Q: The target is a nuclear transport factor 2 family protein from Alteromonadaceae, with this sequence: MIDRPVTLPTQLNALVSKSLNLCELMLPVCDVFYPFAAIYENGRIGCIFADESGTKKRESQLIEQLQWRIIDTTTDTNSYSVLVYAAAVNTQDSKTVDAIAIATTTPNHEERLILYPYYRVDGKVVISPPIDTVTR

The starting design is a minibinder of 76 residues: NIKDFAKYFSRKEKMLLFLILALQIADDKEEAKDIIEYIKKNFSEEKVDRVFKVASENGIFDVPSIEDFVEKFENQ

The predicted pose of the binder on its target:
């Protein structure tokens, strides 16, 4: 009922902040959104990049690859992670707006999906406040 | 414009640009080392040098190579 701001553990805030910073750098110079992941473990952030070797892969295949890479790379039950990929959100006018999706995971396996609409203005990217999608 | 320099990059060259941008925002030496190791393992030295040079010439980076980036990072 009461709309609450997105509240994240400090570790997830660090992951989200770094992820958005990278998106702000990437989107103005790349016409393709490459999904990626990041893990916060043992006080450090490590980025995980999709394997583009071999044949061209669909985005869903890259996302699945990254999900497995998070599992394979995580060495501690106290890790936090994000999976970042391209999404779209619908406006009240039934139009779509591009968004950055950040799927977060905590050590307790709590999962959230946070959407950041963004716009291209004068060759720059402006990222809007988040829309938190609670599945419960 | 910045977008124009990358529009003729191959898919692998665009992925490499993404990795170089991730290197630019690395928080510490260990993160930078991990990204550099990934780049060196997955891309030829010639391709890395070409993409890094083009990105530097277009104002994405202050230095002309990964080696110069590492040296700058380690010196603060």
């Amino acid at each position: 009922m009461i709309d609450r701001p997105v509240t994240l553990p400090t570790q997830l805030n660090a992951l989200v902040s770094k992820s958005l910073n990278l998106c702000e750098l990437m989107l103005p110079v790349c016409d393709v959104f490459y999904p990626f992941a990041a893990i916060y473990e043992n006080g450090r952030i490590g980025c995980i990049f999709a394997d583009e070797s071999g044949t061209k892969k669909r985005e869903s295949q890259l996302i699945e690859q990254l999900q497995w890479r998070i599992i394979d790379t995580t060495t501690d039950t106290n890790s936090y992670s994000v999976l970042v990929y391209a999404a779209a959100v619908n406006t009240q006018d039934s139009k779509t707006v591009d968004a950055i999706a950040i799927a977060t995971t905590t050590p307790n396996h709590e999962e959230r999906l946070i959407l950041y609409p963004y716009y291209r203005v004068d060759g720059k990217v402006v990222i809007s406040p988040p829309i938190d999608t609670v599945t419960r | 414009n910045i977008k124009d320099f990358a529009k003729y990059f191959s898919r692998k060259e665009k992925m490499l640009l993404f990795l170089i941008l991730a290197l630019q925002i690395a928080d510490d030496k260990e993160e930078a080392k991990d990204i550099i190791e990934y780049i060196k393992k997955n891309f030829s030295e010639e391709k890395v040098d070409r993409v890094f040079k083009v990105a530097s010439e277009n104002g994405i980076f202050d230095v002309p190579s990964i080696e110069d980036f590492v040296e700058k990072f380690e010196n603060q």

Where do they meet?

A: The binder's first helix lies across a largely hydrophobic target patch that includes Leu22, Leu25, Met26, Tyr34, Phe36 and Phe49. Its opening loop rests against target Pro28 and Val29, and its charged side chains pair with target Lys18, Asp31 and Glu52. All structures and binding effects here are computed, not measured, and may be mistaken.

Q: What does the binder mutation Phe18Gln do?

A: Predicted affinity increases greatly. In the first helix, Phe18 sits among target Leu22, Met26, Phe36 and Phe49. Glutamine keeps the Leu22 and Met26 contacts, leans on target Tyr34 and hydrogen bonds to its backbone, while binder Arg11 loses its own bond to that residue. The likely lesson is that this greasy patch includes a polar backbone group that an amide can satisfy and a phenyl ring cannot. This variant becomes the incumbent, the best design so far, on which new variants are built and judged.

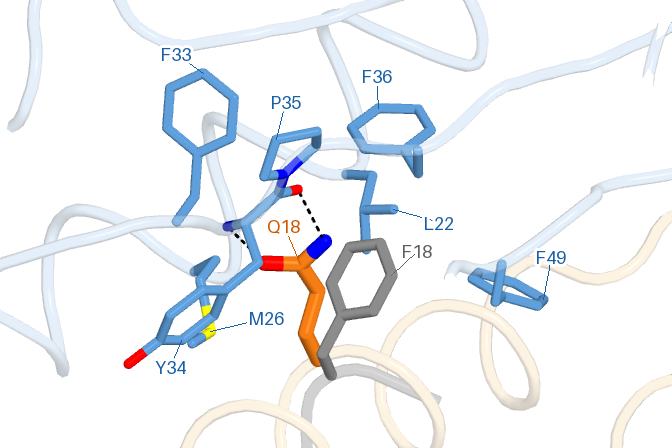
Phe18Gln, with the old side chain in gray, the new one in orange, and target residues including Leu22, Met26 and Tyr34 in blue. Only one of the repeated predictions is pictured each time, with dashes for its possible hydrogen bonds; the discussion ignores those that don't recur across predictions.

Q: How does Phe5Tyr/Gln18Gly fare?

A: The modelled interaction gets much weaker. In the opening loop, tyrosine meets target Val29 as phenylalanine does. Glycine, however, loses the hydrogen bond to target Tyr34 and hardly reaches Leu22 and Met26. It also tends to destabilize helices, so it is the likelier cause, though the mutations are not separated.

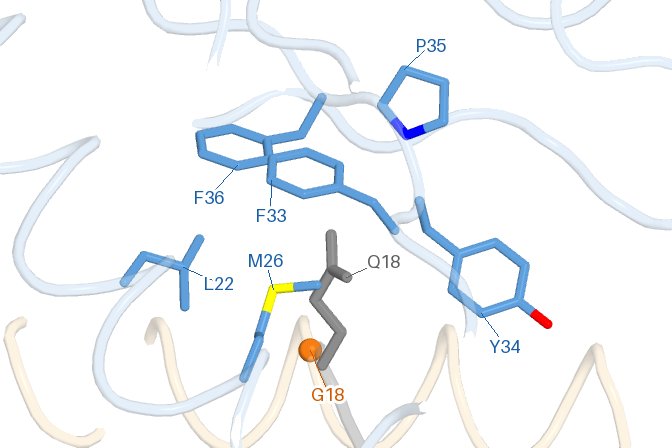
Gln18Gly beside target Leu22, Met26 and Tyr34.

Q: And Lys14Val/Gln18Tyr?

A: The modelled interface deteriorates sharply. Tyrosine touches target Leu22, Met26, Tyr34, Phe36 and Phe49 but lacks glutamine's backbone hydrogen bond. One helical turn away, valine keeps lysine's contact with target Cys30 and loses Tyr34. Either mutation could be responsible, but broader packing does not rescue the pair.

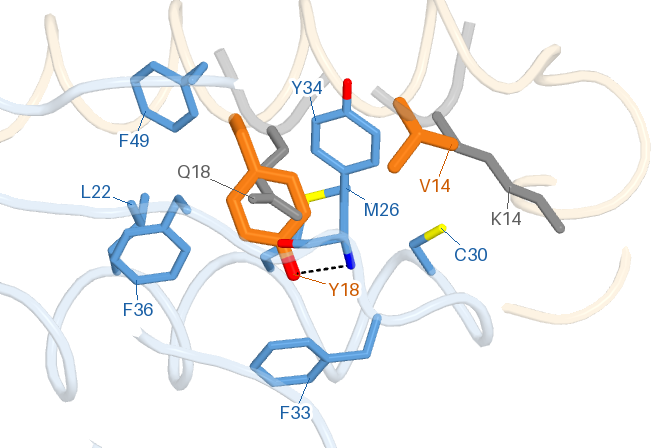
Lys14Val/Gln18Tyr among target Met26, Cys30, Tyr34 and Phe49.

Q: What about Lys3Tyr, in the opening loop?

A: Predicted affinity stays about the same. Lysine only grazes target Pro28 and Val29, whereas tyrosine settles against Pro28 and Arg120. This peripheral packing seems to add little, and the mutation is not kept.

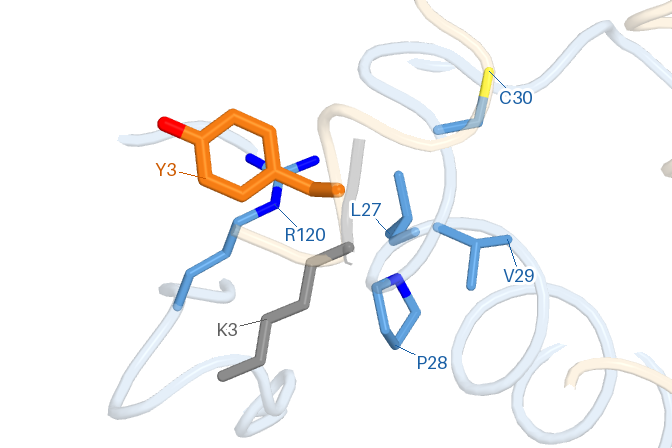
Lys3Tyr near target Pro28, Val29 and Arg120, with the old binder superimposed on the new pose.

Q: What happens with Asn42Leu, in the second helix?

A: The modelled interaction is about as strong as before. Asparagine skims target Asp51 and Ser53, and leucine makes fuller contact with Asp51. A hydrocarbon side chain probably has little to gain beside a charged loop residue, and the incumbent keeps Asn42.

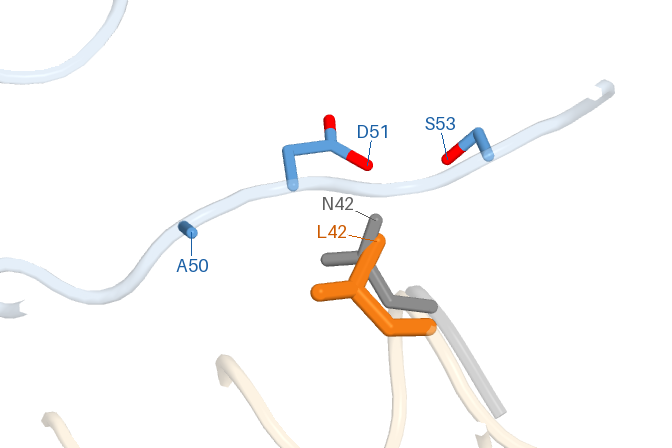
Asn42Leu beside target Ala50, Asp51 and Ser53.

Q: How about Gln18Leu/Glu31Lys?

A: Predicted affinity decreases greatly. The binder can no longer be placed reliably, so there are no new contacts to read. Leucine cannot supply glutamine's hydrogen bond to target Tyr34, and in the second helix a positive charge replaces the glutamate that pairs with target Lys18. Both are plausible costs.

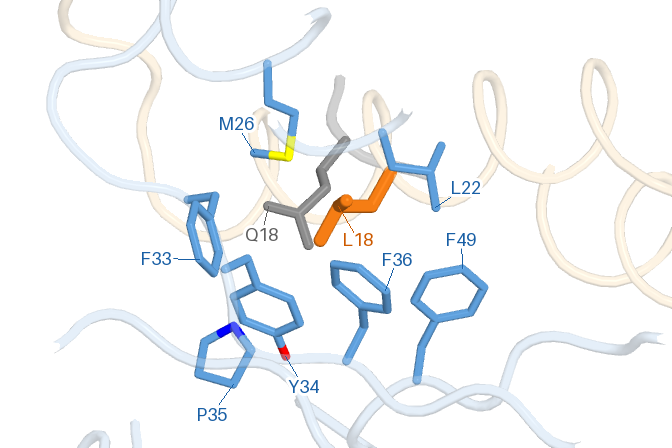
Gln18Leu with target Leu22, Met26 and Tyr34.

Q: What comes of Arg11Met/Leu21Asp, both in the first helix?

A: The modelled interface deteriorates severely, again leaving the binder's placement uncertain. In the incumbent, Arg11 forms a salt bridge with target Glu52 and a hydrogen bond to the Lys57 backbone, neither of which methionine's side chain can replace. Binder Leu21 lies against target Leu25 and Met26, where burying a charged aspartate would probably be costly.

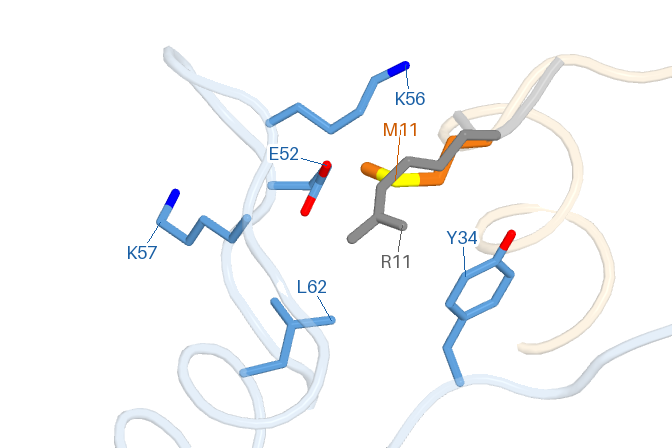
Arg11Met near target Tyr34, Glu52 and Lys57, with the variant superimposed on the earlier design's pose.

Q: And Arg11Asp by itself?

A: Predicted affinity hardly moves. Aspartate gives up the links to target Glu52 and Lys57, but forms a hydrogen bond with Tyr34 and a salt bridge with Lys56. This part of the target offers partners for either charge, which may explain the tolerance. It also points suspicion toward Leu21Asp in the previous variant, without proving it. Arg11 stays.

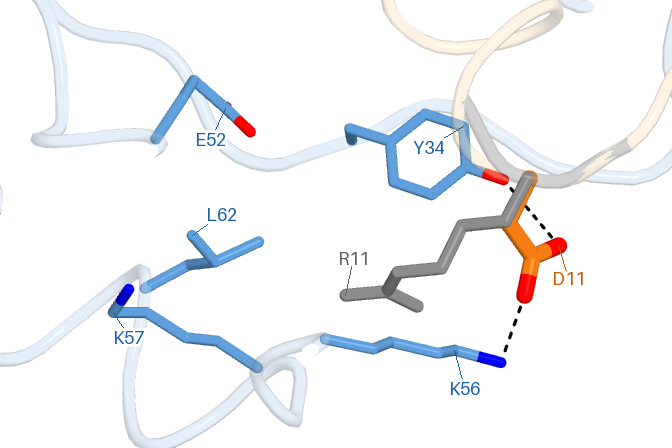
Arg11Asp among target Tyr34, Glu52 and Lys56.

Q: What does Leu19Ala/Ile60Leu do?

A: The modelled interaction gets stronger. In the first helix, alanine gives up most of leucine's contact with target Phe49, while loop position 60 loses its faint touch on target Val29. Those losses do not explain the gain. Elsewhere, binder Asp4 now meets target Val29 and binder Tyr38 meets target Ala50, so the binder may be settling differently. Neither mutation can be credited alone, and both join Gln18 in the new incumbent.

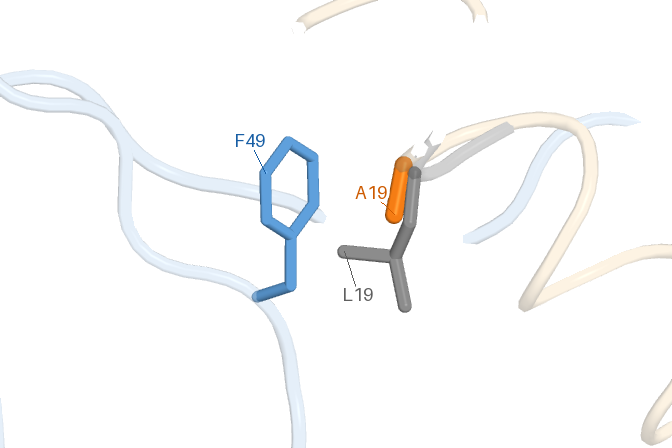
Leu19Ala next to target Phe49.

Q: How does Ala26Ile/Asp27Glu compare with that incumbent?

A: Predicted affinity is roughly level. In the loop after the first helix, position 26 shifts from grazing target Lys18 to grazing Cys47, and glutamate drops aspartate's salt bridge with target Lys18. That lysine also loses its polar links to binder Ile25 and Glu31. New packing of Ile25 against target Lys18 and Leu25 may compensate, but the pair is not adopted.

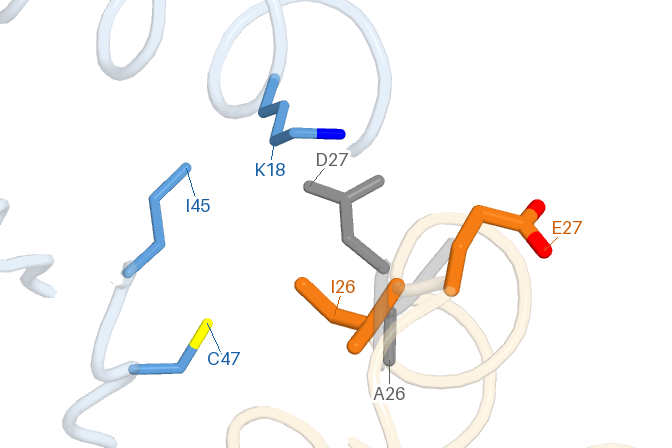
Ala26Ile/Asp27Glu near target Lys18, Ile45 and Cys47.

Q: What about Lys12Gln, in the first helix?

A: The modelled interface is neither better nor worse. Lysine only brushes target Glu52, while glutamine hydrogen bonds to its backbone. A bond at the rim may be worth little because water competes for the same groups. Lys12 remains.

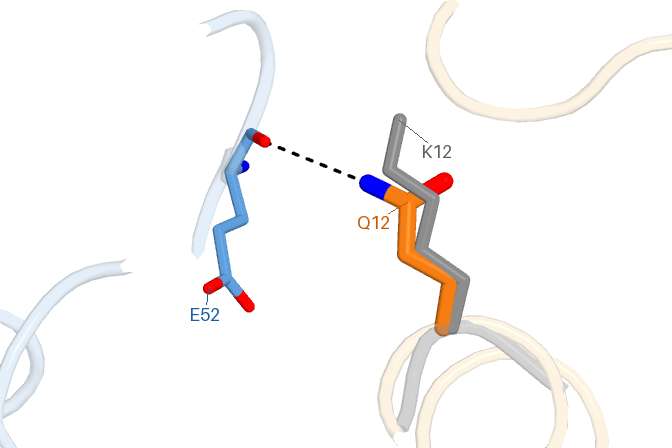
Lys12Gln beside target Glu52.

Q: And Lys12Ala/Asp34Gly?

A: There is little change in predicted affinity. Alanine, like lysine, scarcely reaches target Glu52, and glycine in the second helix removes a marginal contact with target Arg44. Neither original side chain appears to carry much of the interface, and the incumbent stands.

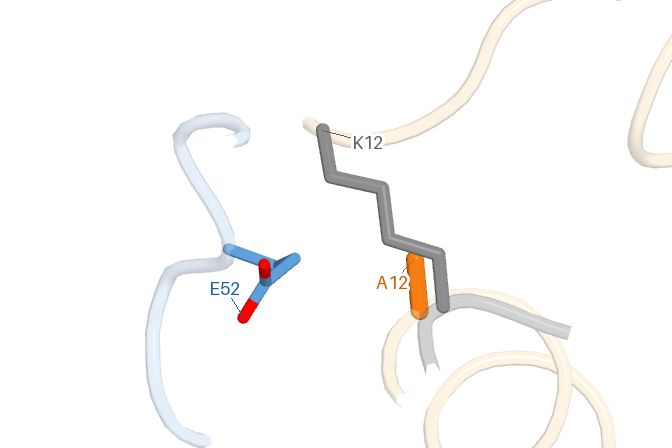
Lys12Ala beside target Glu52.

Q: What happens with Lys12Glu/Tyr38Ile?

A: The modelled interaction holds about steady. Glutamate finds no lasting target partner. In the second helix, isoleucine keeps tyrosine's contact with target Phe49 but loses both the packing and the backbone hydrogen bond at Ala50. The opening loop also loses contacts, while binder Ile35 gains target Cys47. Hydrophobic cover for Phe49 may be enough at position 38, though neither mutation is retained.

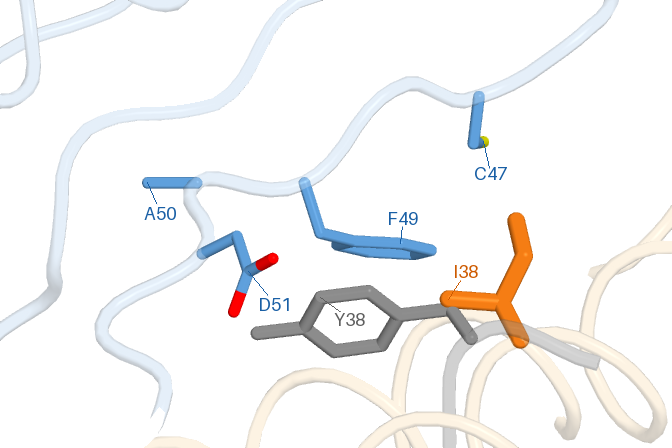
Tyr38Ile near target Cys47, Phe49 and Ala50.

Q: How does Lys14Glu/Ala19Met turn out?

A: Predicted affinity is much the same, so the incumbent stays. Glutamate loses the salt bridge with target Asp31, but still lies against Cys30 and Tyr34 and hydrogen bonds to the latter. Methionine restores contact with target Phe49. Unless the two effects cancel, this suggests that position 19 need not be small and that the salt bridge is dispensable.

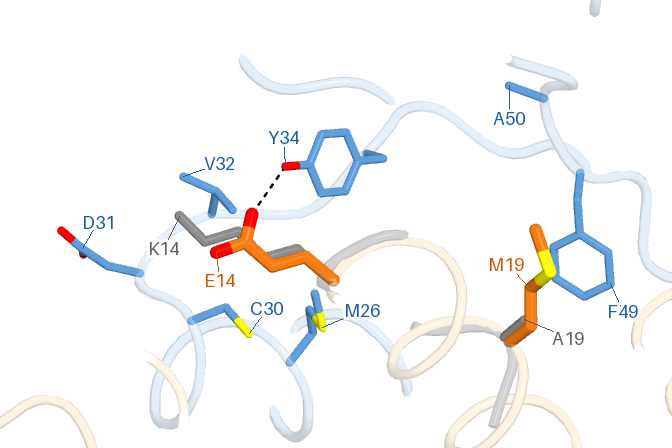
Lys14Glu/Ala19Met with target Cys30, Asp31, Tyr34 and Phe49.

Q: What about Glu30Lys, in the second helix?

A: The modelled interface is about as good as before. Glutamate rests against target Arg44, and lysine retains only a slight touch. Like charges might be expected to repel, but an exposed, flexible lysine can probably turn away. The incumbent keeps Glu30.

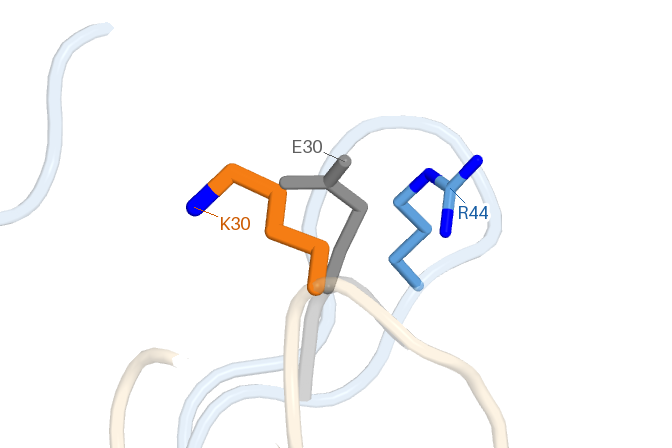
Glu30Lys next to target Arg44.

Q: And Ala26Gly/Asp28Val?

A: Predicted affinity decreases. Glycine grazes target Lys18 as alanine does, and valine loses aspartate's faint contact with target Arg44. Such small differences do not account for the result. The pair might disturb the loop joining the binder's first two helices, and it is not carried forward.

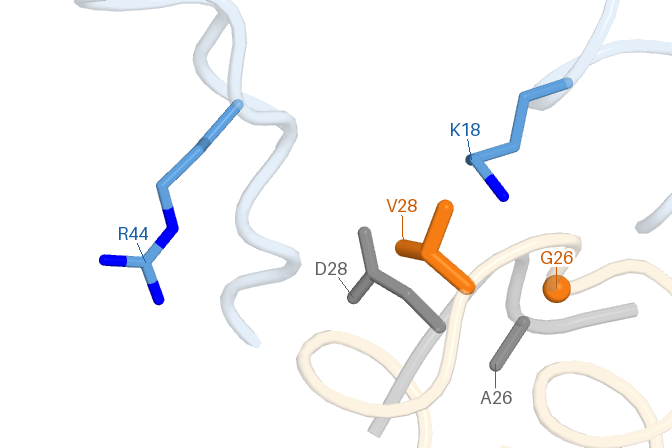
Ala26Gly/Asp28Val near target Lys18 and Arg44.

Q: What does Phe5Tyr/Gln18Asn do?

A: The modelled interaction gets far weaker. Asparagine carries the same amide as glutamine on a side chain one carbon shorter. It keeps target Met26 but loses Leu22, Tyr34 and the backbone hydrogen bond, which suggests that reach matters. However, binder residues 4 to 6 also let go of target Val29 and Cys30, so the loss cannot be assigned to position 18 alone.

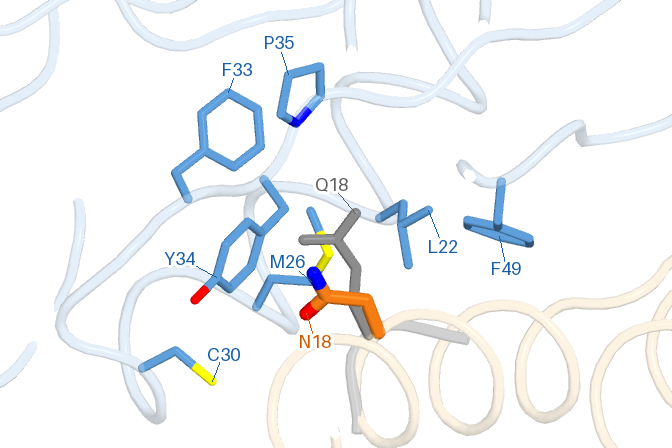
Gln18Asn among target Leu22, Met26 and Tyr34.

Q: How about Asp4Glu/Lys12Ile?

A: Predicted affinity is essentially unchanged. In the opening loop, glutamate keeps aspartate's contact with target Val29 and adds a salt bridge to Arg120, while isoleucine loses lysine's light touch on target Glu52. The new charge pair may be too exposed to contribute much, and the incumbent is retained.

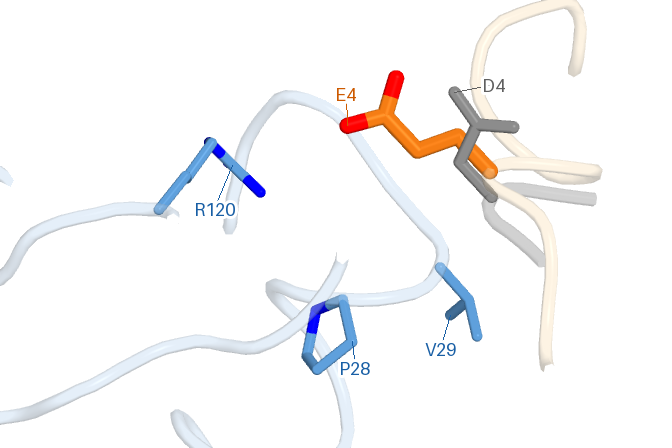
Asp4Glu near target Pro28, Val29 and Arg120.

Q: And Asp4Trp/Ile35Phe?

A: The modelled interface deteriorates. Tryptophan leaves target Val29 for Asp31 and Arg120. In the second helix, phenylalanine keeps isoleucine's contact with target Phe49 and adds Cys47. One or both rings may fit awkwardly, but the contacts do not single out a cause.

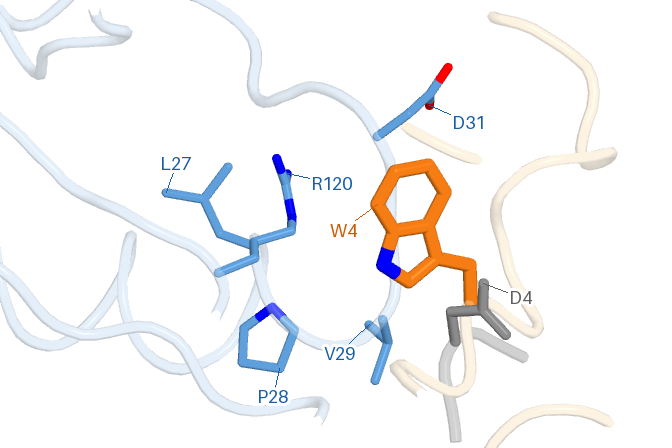
Asp4Trp with target Val29, Asp31 and Arg120.

Q: Which design comes out best overall?

A: The one carrying Phe18Gln/Leu19Ala/Ile60Leu. Its predicted affinity is far above that of the start, and its interface is modelled with confidence. Its sequence is: NIKDFAKYFSRKEKMLLQAILALQIADDKEEAKDIIEYIKKNFSEEKVDRVFKVASENGLFDVPSIEDFVEKFENQ

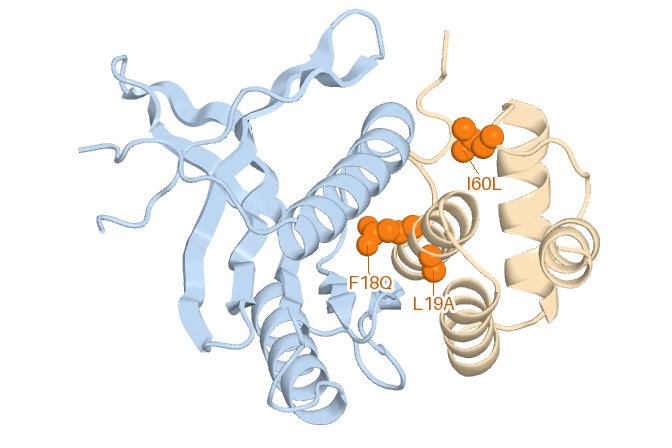
The final complex, with the target in pale blue, the binder in pale orange, and the side chains changed by Phe18Gln/Leu19Ala/Ile60Leu as orange spheres.

Q: So what does this target want from a binder?

A: Above all, the predictions favor glutamine at binder position 18, long enough to lie against target Leu22 and Met26 while hydrogen bonding to the Tyr34 backbone. Around it they favor a hydrophobic face, with binder Met15, Leu17, Leu21, Ala22 and Ile25 covering the central patch, and Ile35 and Tyr38 covering target Phe49. Binder Phe5 and Ala6 add backbone hydrogen bonds to target Val29. These supporting roles are inferred mostly from contacts, and Ala19 and Leu60 are favored only as a pair.

The rim is more forgiving. Binder positions 3, 11, 12, 14, 30 and 42 accept quite different side chains, and extra polar bonds at the edge bring no clear predicted gain. The main thing to avoid is replacing Gln18 with a shorter, aromatic or purely hydrophobic residue. On the weaker evidence of paired mutations, the predictions also discourage a charge at position 21, glycine and valine together at 26 and 28, and large rings together at 4 and 35.